Q: A phenylalanine sits on a loop of the target, beside a hydrophobic patch formed by its helices. The target is a YqcC-like domain-containing protein from an unclassified Halothiobacillus, and the binder is a 64-residue minibinder.

Target: MGGAIMASKTPSASELFSLLDEIAHILREIGLNTERPTDAAMASTAPFCFDTLAFHAWLEWVFLPRMQQTIEQERNLAAPCNIAPLAEYQFATYAEPTHHLLALLTELDTQINAYFHLPMENQK

Starting binder: PPLTKEEKEERIKELLEELSEEFRAFRKENPGLDPTEQQFLYFVMEFGGFAAQFKEILKEPEEQ

Predicted structure:
Amino acid sequence: MGGAIMASKTPSASELFSLLDEIAHILREIGLNTERPTDAAMASTAPFCFDTLAFHAWLEWVFLPRMQQTIEQERNLAAPCNIAPLAEYQFATYAEPTHHLLALLTELDTQINAYFHLPMENQK
Amino acid sequence: PPLTKEEKEERIKELLEELSEEFRAFRKENPGLDPTEQQFLYFVMEFGGFAAQFKEILKEPEEQ
């Protein structure tokens, strides 16, 4: 029965909250923040609300708040987070400068999966 | 042979239709979750399996 291991490669909850805040900040900085969508828009029957919300609005109002809530409530994730491929697809047509935002979302995948001890590319 | 832009869009449309059908089933099986919980949990639990398909459809040919 050993004590907890203080591993430097596993991020803390505080580090994850900082990354989530940084993503929200970049959305605002490049002009992609929005007013809160209607409850009906956020209750879309399409994944990512792709028929009612722009991707950045779904990110701001659904994905980021729920990820923060999951960490705050000490809930577990059942599967790896892998938002970067979707974000890369969606941002390809944006006029705004999204490269930094995409980099942060890629980092988020890595850090979330490390935090929850989920495999990302563990088979490789 | 590499997919044209139109073929990539069609394949993405087909993938999104498949995800939409699965999301509707997920919602029926989880009626106690509120809508944003359904959106978030479906994405986390299921999209990871589709992310590789997104990348494969969208990858550029390494020709020339």

What evidence is there for how they meet?

A: Every structure and outcome here is computed, and none rests on a binding measurement. Each variant makes its swaps on the running best binder and is compared with it.

Q: What happens with Ser20Val, Phe40Glu and Met45Trp?

A: Binder Phe40, on helix 2, rests against target Phe63, Arg66, Met67 and Leu77; the other two only graze the target. Computed binding goes down sharply, with no reliable placement. Putting a charge into that largely hydrophobic patch is a likely cause.

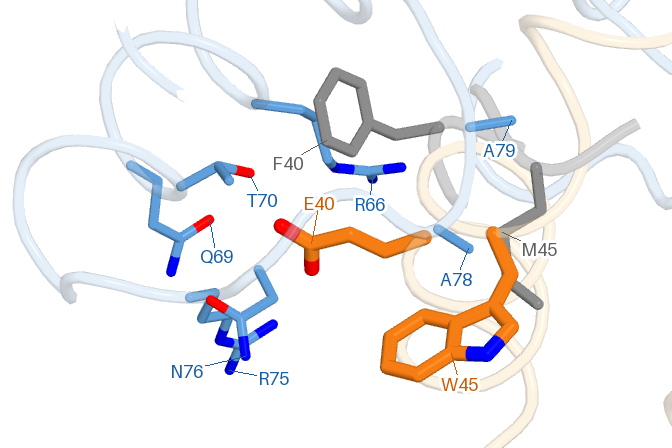
Phe40Glu and Met45Trp near target Arg66 and Ala78, with old side chains gray, new ones orange and target residues blue. Here and below, any dashes link polar atoms that lie close in one sampled model; only those that persist from model to model count as bonds in the text.

Q: And Ser20Ala, Gln39Lys, Phe40Val and Ala51Asp?

A: Besides revisiting positions 20 and 40, this removes Ala51, against target Asn82 and Pro85, and Gln39, which hydrogen-bonds to target Trp58 and the loop backbone at Ser44, Ala46, Phe48 and Cys49. The calculation strongly disfavors it, leaving the pose uncertain. Lysine probably cannot replace an amide that both donates and accepts hydrogen bonds.

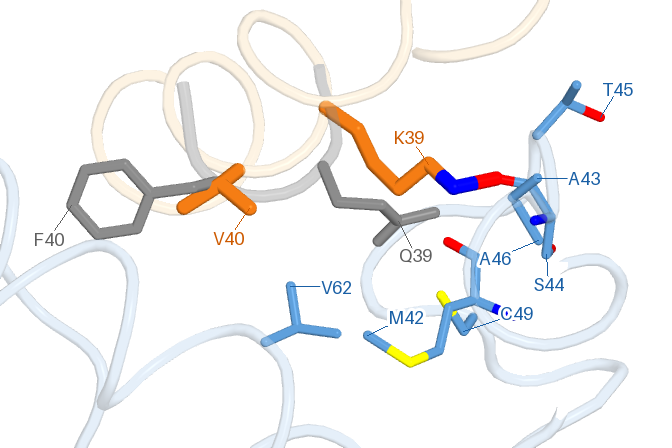
Gln39Lys and Phe40Val near target Ser44, Ala46 and Cys49.

Q: What about Glu37Gly, Gln39Leu, Phe40Leu and Tyr42Phe?

A: Flanking binder Gln39 and Phe40, Glu37 forms a salt bridge with target Arg66, and Tyr42 lies on target Pro47. The variant is predicted to impair binding severely, and no clear complex emerges. Losing both the bridge and the amide may explain it.

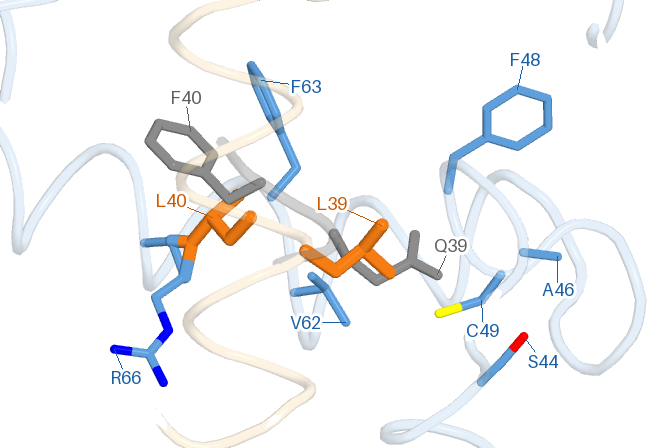
Gln39Leu and Phe40Leu near target Phe48, Phe63 and Arg66.

Q: How do Leu41Arg, Phe54Thr and Leu58Phe fare?

A: Leu41 brushes target Arg75; farther along helix 2, Phe54 meets target Leu86 and shares target Tyr89 with Leu58. The swaps are predicted to be very damaging. The geometry is unresolved, but small, polar threonine may cover that surface poorly.

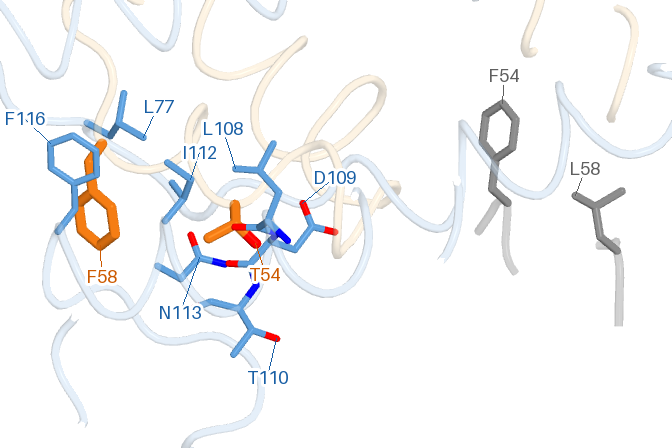
Leu58Phe and Phe54Thr laid onto the earlier design's pose, with target Leu77, Ile112 and Phe116.

Q: What do Glu37Thr, Phe40Ala and Phe47Trp do?

A: Glu37 and Phe40 both meet target Arg66, while Phe47 touches target Phe48 and Leu86. Computed binding goes down, without a dependable pose. Alanine may leave a gap where the ring sits.

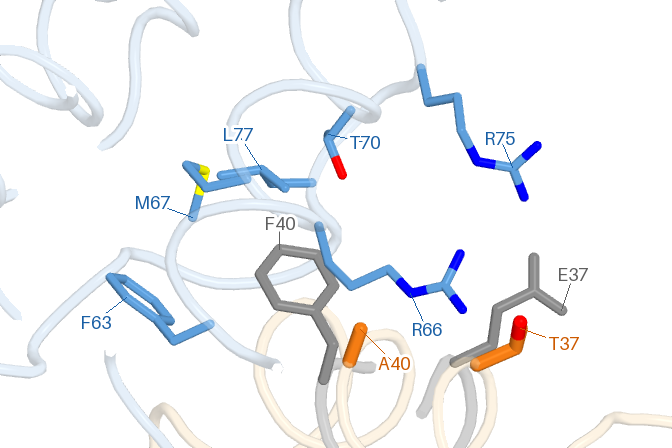
Phe40Ala and Glu37Thr near target Phe63, Arg66 and Met67.

Q: And Phe23Val, Phe40Met and Val44Met?

A: Phe23, on helix 1, covers target Thr45, Ala46 and Pro47, and Val44 joins Phe40 at target Leu77. This is predicted to diminish binding greatly. Placement is uncertain; perhaps neither valine nor methionine replaces a broad aromatic face.

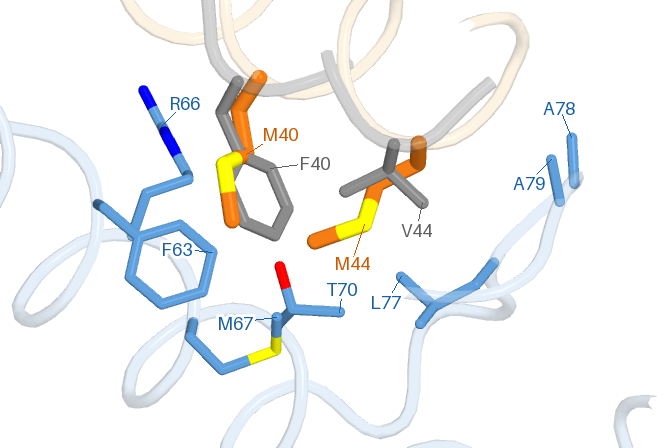
Phe40Met and Val44Met near target Phe63, Met67 and Leu77.

Q: What about Tyr42Phe with Gly48His?

A: Tyr42 lies on target Pro47, and Gly48 hardly reaches target Asn82. The pair is predicted to boost binding greatly and becomes the running best. Phe42 keeps the proline contact, while His48 meets target Pro80, Asn82 and Met120, hydrogen-bonding to the asparagine. Filling empty space and replacing a helix glycine could both help, though neither swap is isolated.

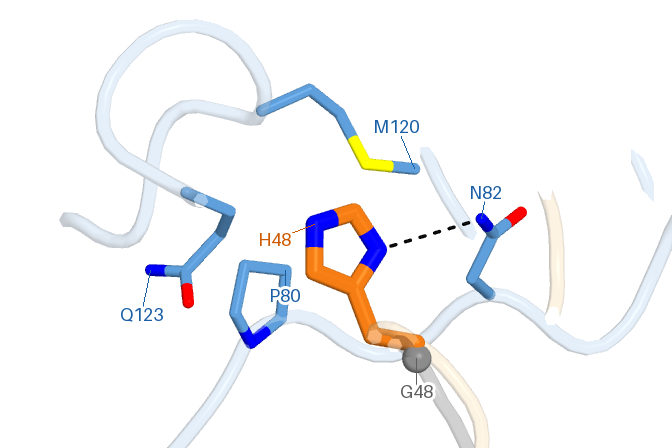
Gly48His near target Pro80, Asn82 and Met120.

Q: How do Leu16Phe, Val44Ser, Met45Glu and Gly49Pro fare?

A: Leu16 touches target Phe50, Val44 touches target Leu77, Met45 skims target Ala78 and Ala79, and Gly49 has no steady partner. The calculation favors the variant, so all four carry forward. Phe16 spans target Phe50 and Tyr89, and binder Phe43 gains target Cys81. The added packing may outweigh looser contact at position 44 and the loss of binder His48's hydrogen bond.

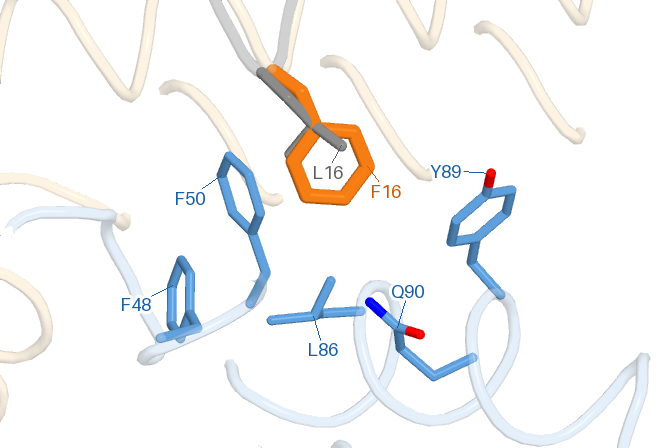
Leu16Phe near target Phe50 and Tyr89.

Q: What happens with Phe23Tyr, Glu37Phe and Gln39His?

A: Phe23 and Gln39 hold the target loop; Glu37 now leans on target Arg66 and pairs with target Arg75. Computed binding goes down steeply, with no trustworthy arrangement. Histidine may miss glutamine's hydrogen-bond geometry, and phenylalanine cannot form a salt bridge.

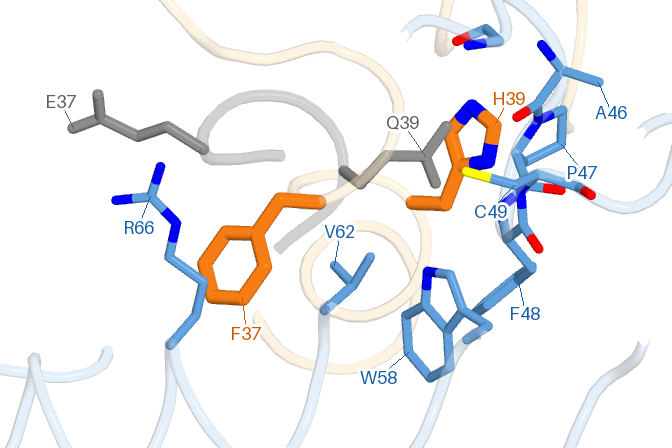
Gln39His and Glu37Phe laid onto the earlier design's pose, with target Phe48, Trp58 and Arg66.

Q: And Arg27Ala, Asp34Gln, Phe40Glu and Leu58Tyr?

A: Arg27 touches target Thr45, Asp34 in the binder's loop pairs with target Arg66, Phe40 fills its patch, and Leu58 meets target Tyr89. The set is strongly disfavored by the calculation. Its contacts are uncertain, but a charge replacing the ring is again a suspect.

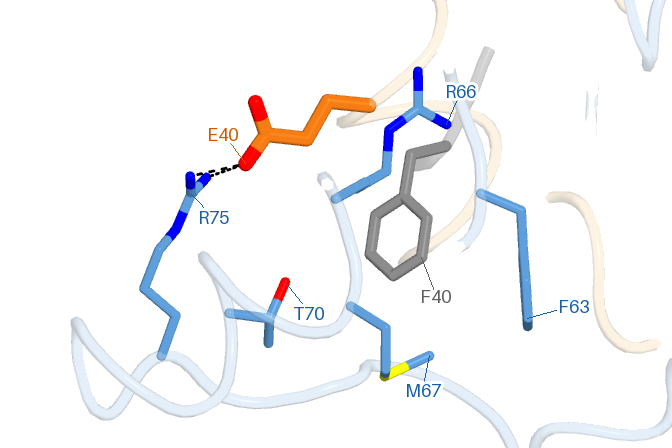
Phe40Glu near target Phe63, Arg66 and Met67.

Q: What do Ile12Leu and Phe16Gln do?

A: Both helix 1 residues touch target Tyr89, and Phe16 also touches target Phe50. The pair is predicted to impair binding. Leu12 keeps its contact, while Gln16 hydrogen-bonds to target Tyr89 but loses target Phe50. That bond apparently fails to repay the lost aromatic packing.

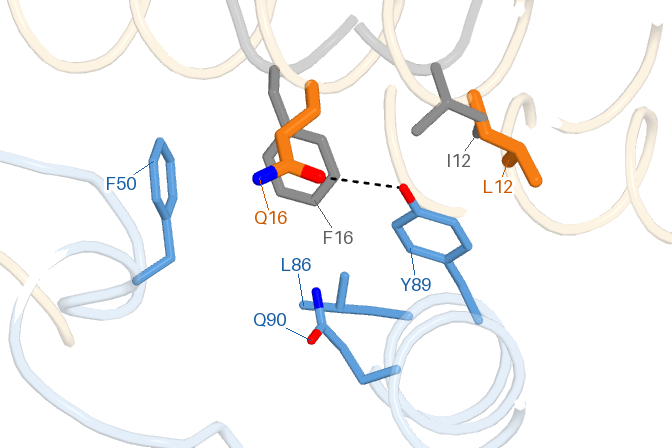
Phe16Gln and Ile12Leu near target Phe50 and Tyr89.

Q: What about Leu19Ser, Asp34Gln and Phe43Tyr?

A: Leu19 grazes the target loop, Asp34 pairs with target Arg66, and Phe43 nestles among target Phe48, Trp58, Phe63, Cys81 and Ile83. The variant is predicted to be highly damaging. Tyr43 adds hydrogen bonds to the backbone of target Asn82 and Ile83, but position 34 loses its salt bridge. That loss, or the cost of burying a hydroxyl, may outweigh the gain.

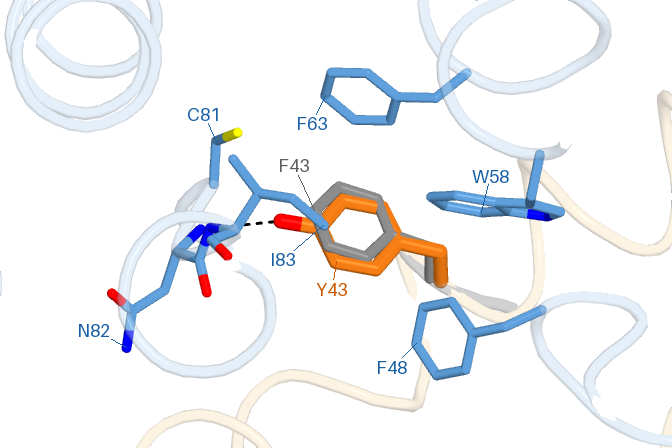
Phe43Tyr near target Trp58, Asn82 and Ile83.

Q: And Arg27Gln with Phe40Leu?

A: Arg27 rests on target Thr45, and Phe40 on target Phe63, Arg66 and Met67. Computed binding goes down a long way, and the binder finds no definite position. Hydrophobicity alone may not suffice at position 40, although the other swap could contribute.

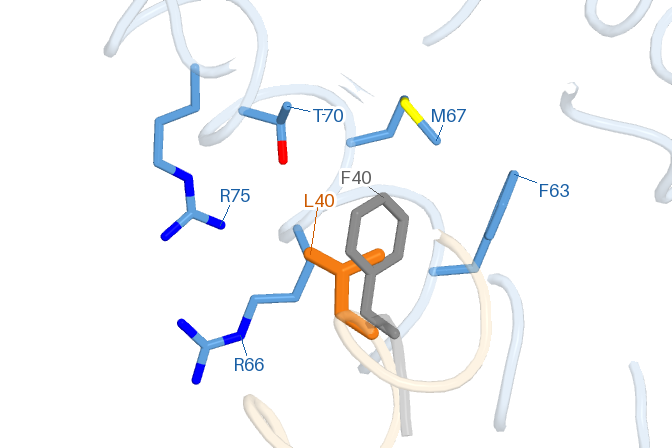
Phe40Leu near target Phe63, Arg66 and Met67.

Q: How do Pro35Val, Thr36Tyr, Phe43Ile and His48Phe fare?

A: At the start of helix 2, Pro35 touches target Ala43 and Thr36 hydrogen-bonds to target Arg66. Phe43 fills the aromatic pocket, and His48 meets target Pro80. The swaps are predicted to diminish binding severely, with no credible pose. Tyrosine may crowd the interface while isoleucine underfills the pocket.

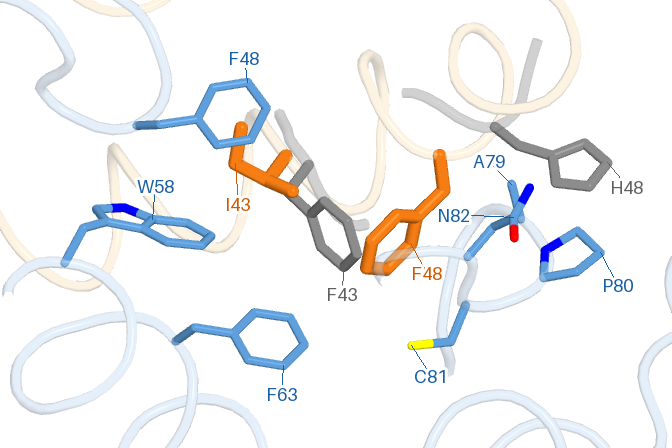
His48Phe and Phe43Ile near target Phe48, Phe63 and Pro80.

Q: What happens with Pro35Trp, Phe47Thr, His48Ile and Leu58Tyr?

A: Pro35, His48 and Leu58 touch target Ala43, Pro80 and Tyr89 respectively, and Phe47 spans target Phe48 and Leu86. The calculation heavily disfavors this variant and cannot place it reliably. Bulk at position 35 and a missing ring at 47 are plausible causes.

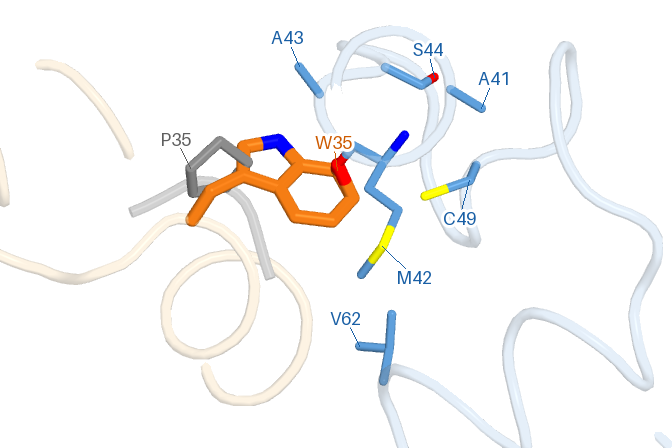
Pro35Trp near target Met42, Ala43 and Ser44.

Q: And Leu19Val with Leu58Met?

A: Leu19 lightly brushes target Pro47 and Phe48, and Leu58 sits against target Tyr89. The pair is predicted to be damaging. Val19 rests on target Pro47 and Met58 retains target Tyr89, so the contacts do not explain the result.

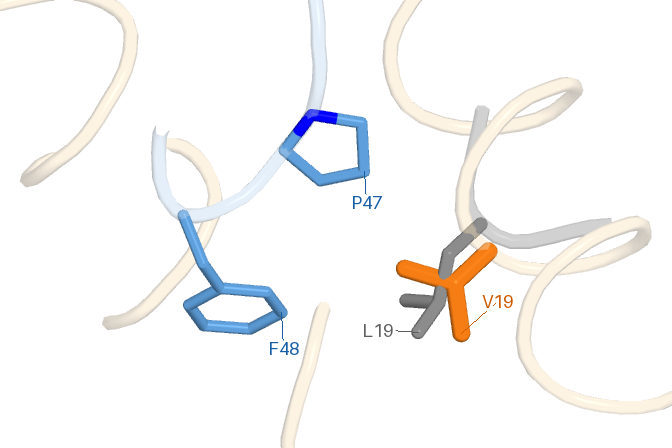
Leu19Val near target Pro47 and Phe48.

Q: What about Gln38Val, Phe47Trp and Phe54Leu?

A: Gln38 has no regular partner, Phe47 touches target Phe48 and Leu86, and Phe54 touches target Pro85, Leu86 and Tyr89. This is predicted to improve binding and becomes the running best. Trp47 keeps both contacts and hydrogen-bonds to the backbone of target Asn82, while binder Lys55 gains a salt bridge to target Glu121. These gains may offset Leu54 losing target Tyr89 and binder Gln39 losing two hydrogen bonds. The earlier setback with Phe47Trp may therefore stem from its companion swaps.

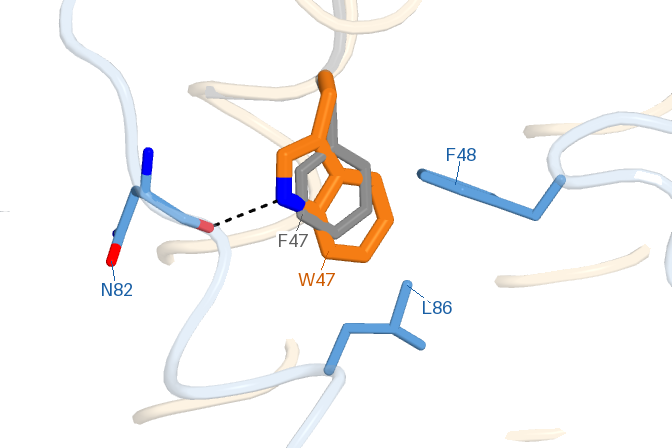
Phe47Trp near target Phe48, Asn82 and Leu86.

Q: What do Phe16Tyr, Phe40Tyr, Phe43Leu and Glu45Asp do?

A: Phe16 touches target Phe50, Leu86 and Tyr89, Phe40 and Phe43 share target Phe63, and Glu45 is peripheral. Computed binding goes down sharply. Tyr16 hydrogen-bonds to target Gln90, but Tyr40 loses target Phe63 and Leu43 keeps only target Phe48. A poorly filled core is the likely cost.

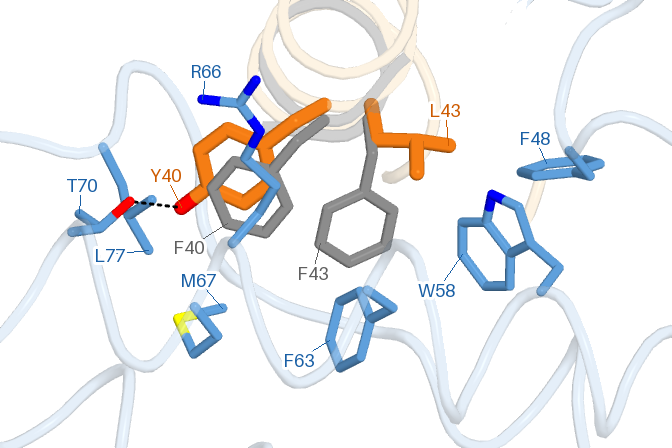
Phe40Tyr and Phe43Leu near target Phe48, Phe63 and Met67.

Q: And Leu19Phe, Ser20Glu, Phe43Gln and Lys55Tyr?

A: Leu19 and Ser20 now lie against the target loop, Phe43 occupies the pocket, and Lys55 meets target Pro85 and Glu121. The variant is predicted to impair binding greatly. Gln43 stays among the aromatic rings but loses target Cys81 and Ile83, and Tyr55 has no lasting contact. A buried amide and a lost salt bridge may both matter.

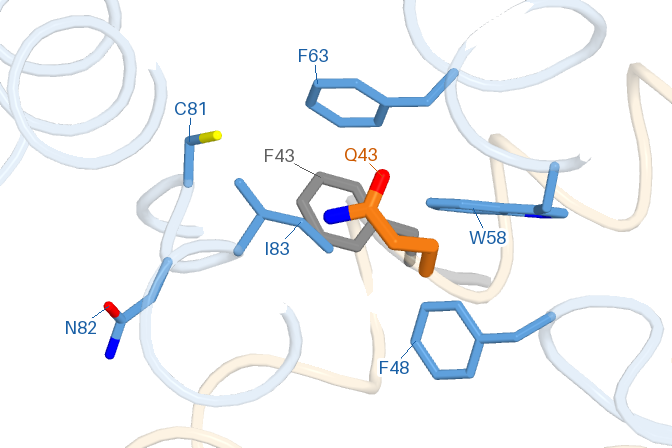
Phe43Gln near target Phe48, Trp58 and Phe63.

Q: Which design comes out best overall?

A: The one carrying Leu16Phe, Gln38Val, Tyr42Phe, Val44Ser, Met45Glu, Phe47Trp, Gly48His, Gly49Pro and Phe54Leu. Its interface is confidently modelled, and its predicted binding is far better than the starting binder's.

Final binder: PPLTKEEKEERIKELFEELSEEFRAFRKENPGLDPTEVQFLFFSEEWHPFAAQLKEILKEPEEQ

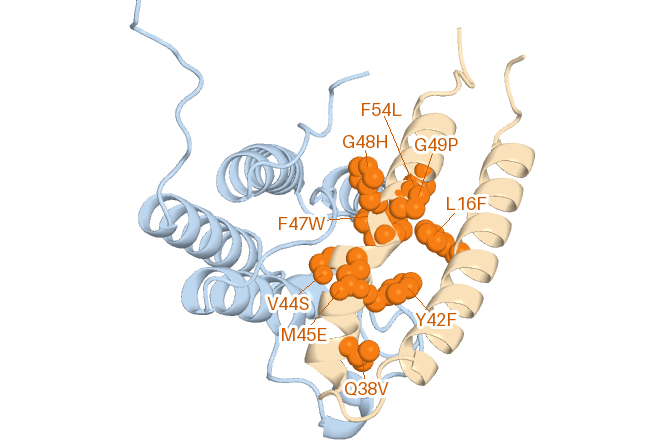
The final complex, with the target pale blue, the binder pale orange and side chains that differ from the start as orange spheres.

Q: What does this target want from a binder?

A: The predictions favor a helix presenting glutamine at 39 to the target loop's backbone, and phenylalanines at 40 and 43 to the hydrophobic surface around target Phe63. Every variant replacing one of these is disfavored, though always with other swaps present. Nearby, binder Asp34, Thr36 and Glu37 give target Arg66 acidic and polar partners.

Around that core, the favored combinations put phenylalanine at 16 between target Phe50 and Tyr89, tryptophan at 47 against target Phe48 and Leu86, and histidine at 48 on target Pro80. They keep rings at 23 and 42 on target Pro47, and leucine at 58 on target Tyr89. The predictions argue against giving up the acids at 34 and 37, and against smaller or more polar side chains at 40 and 43, even when a new hydrogen bond forms.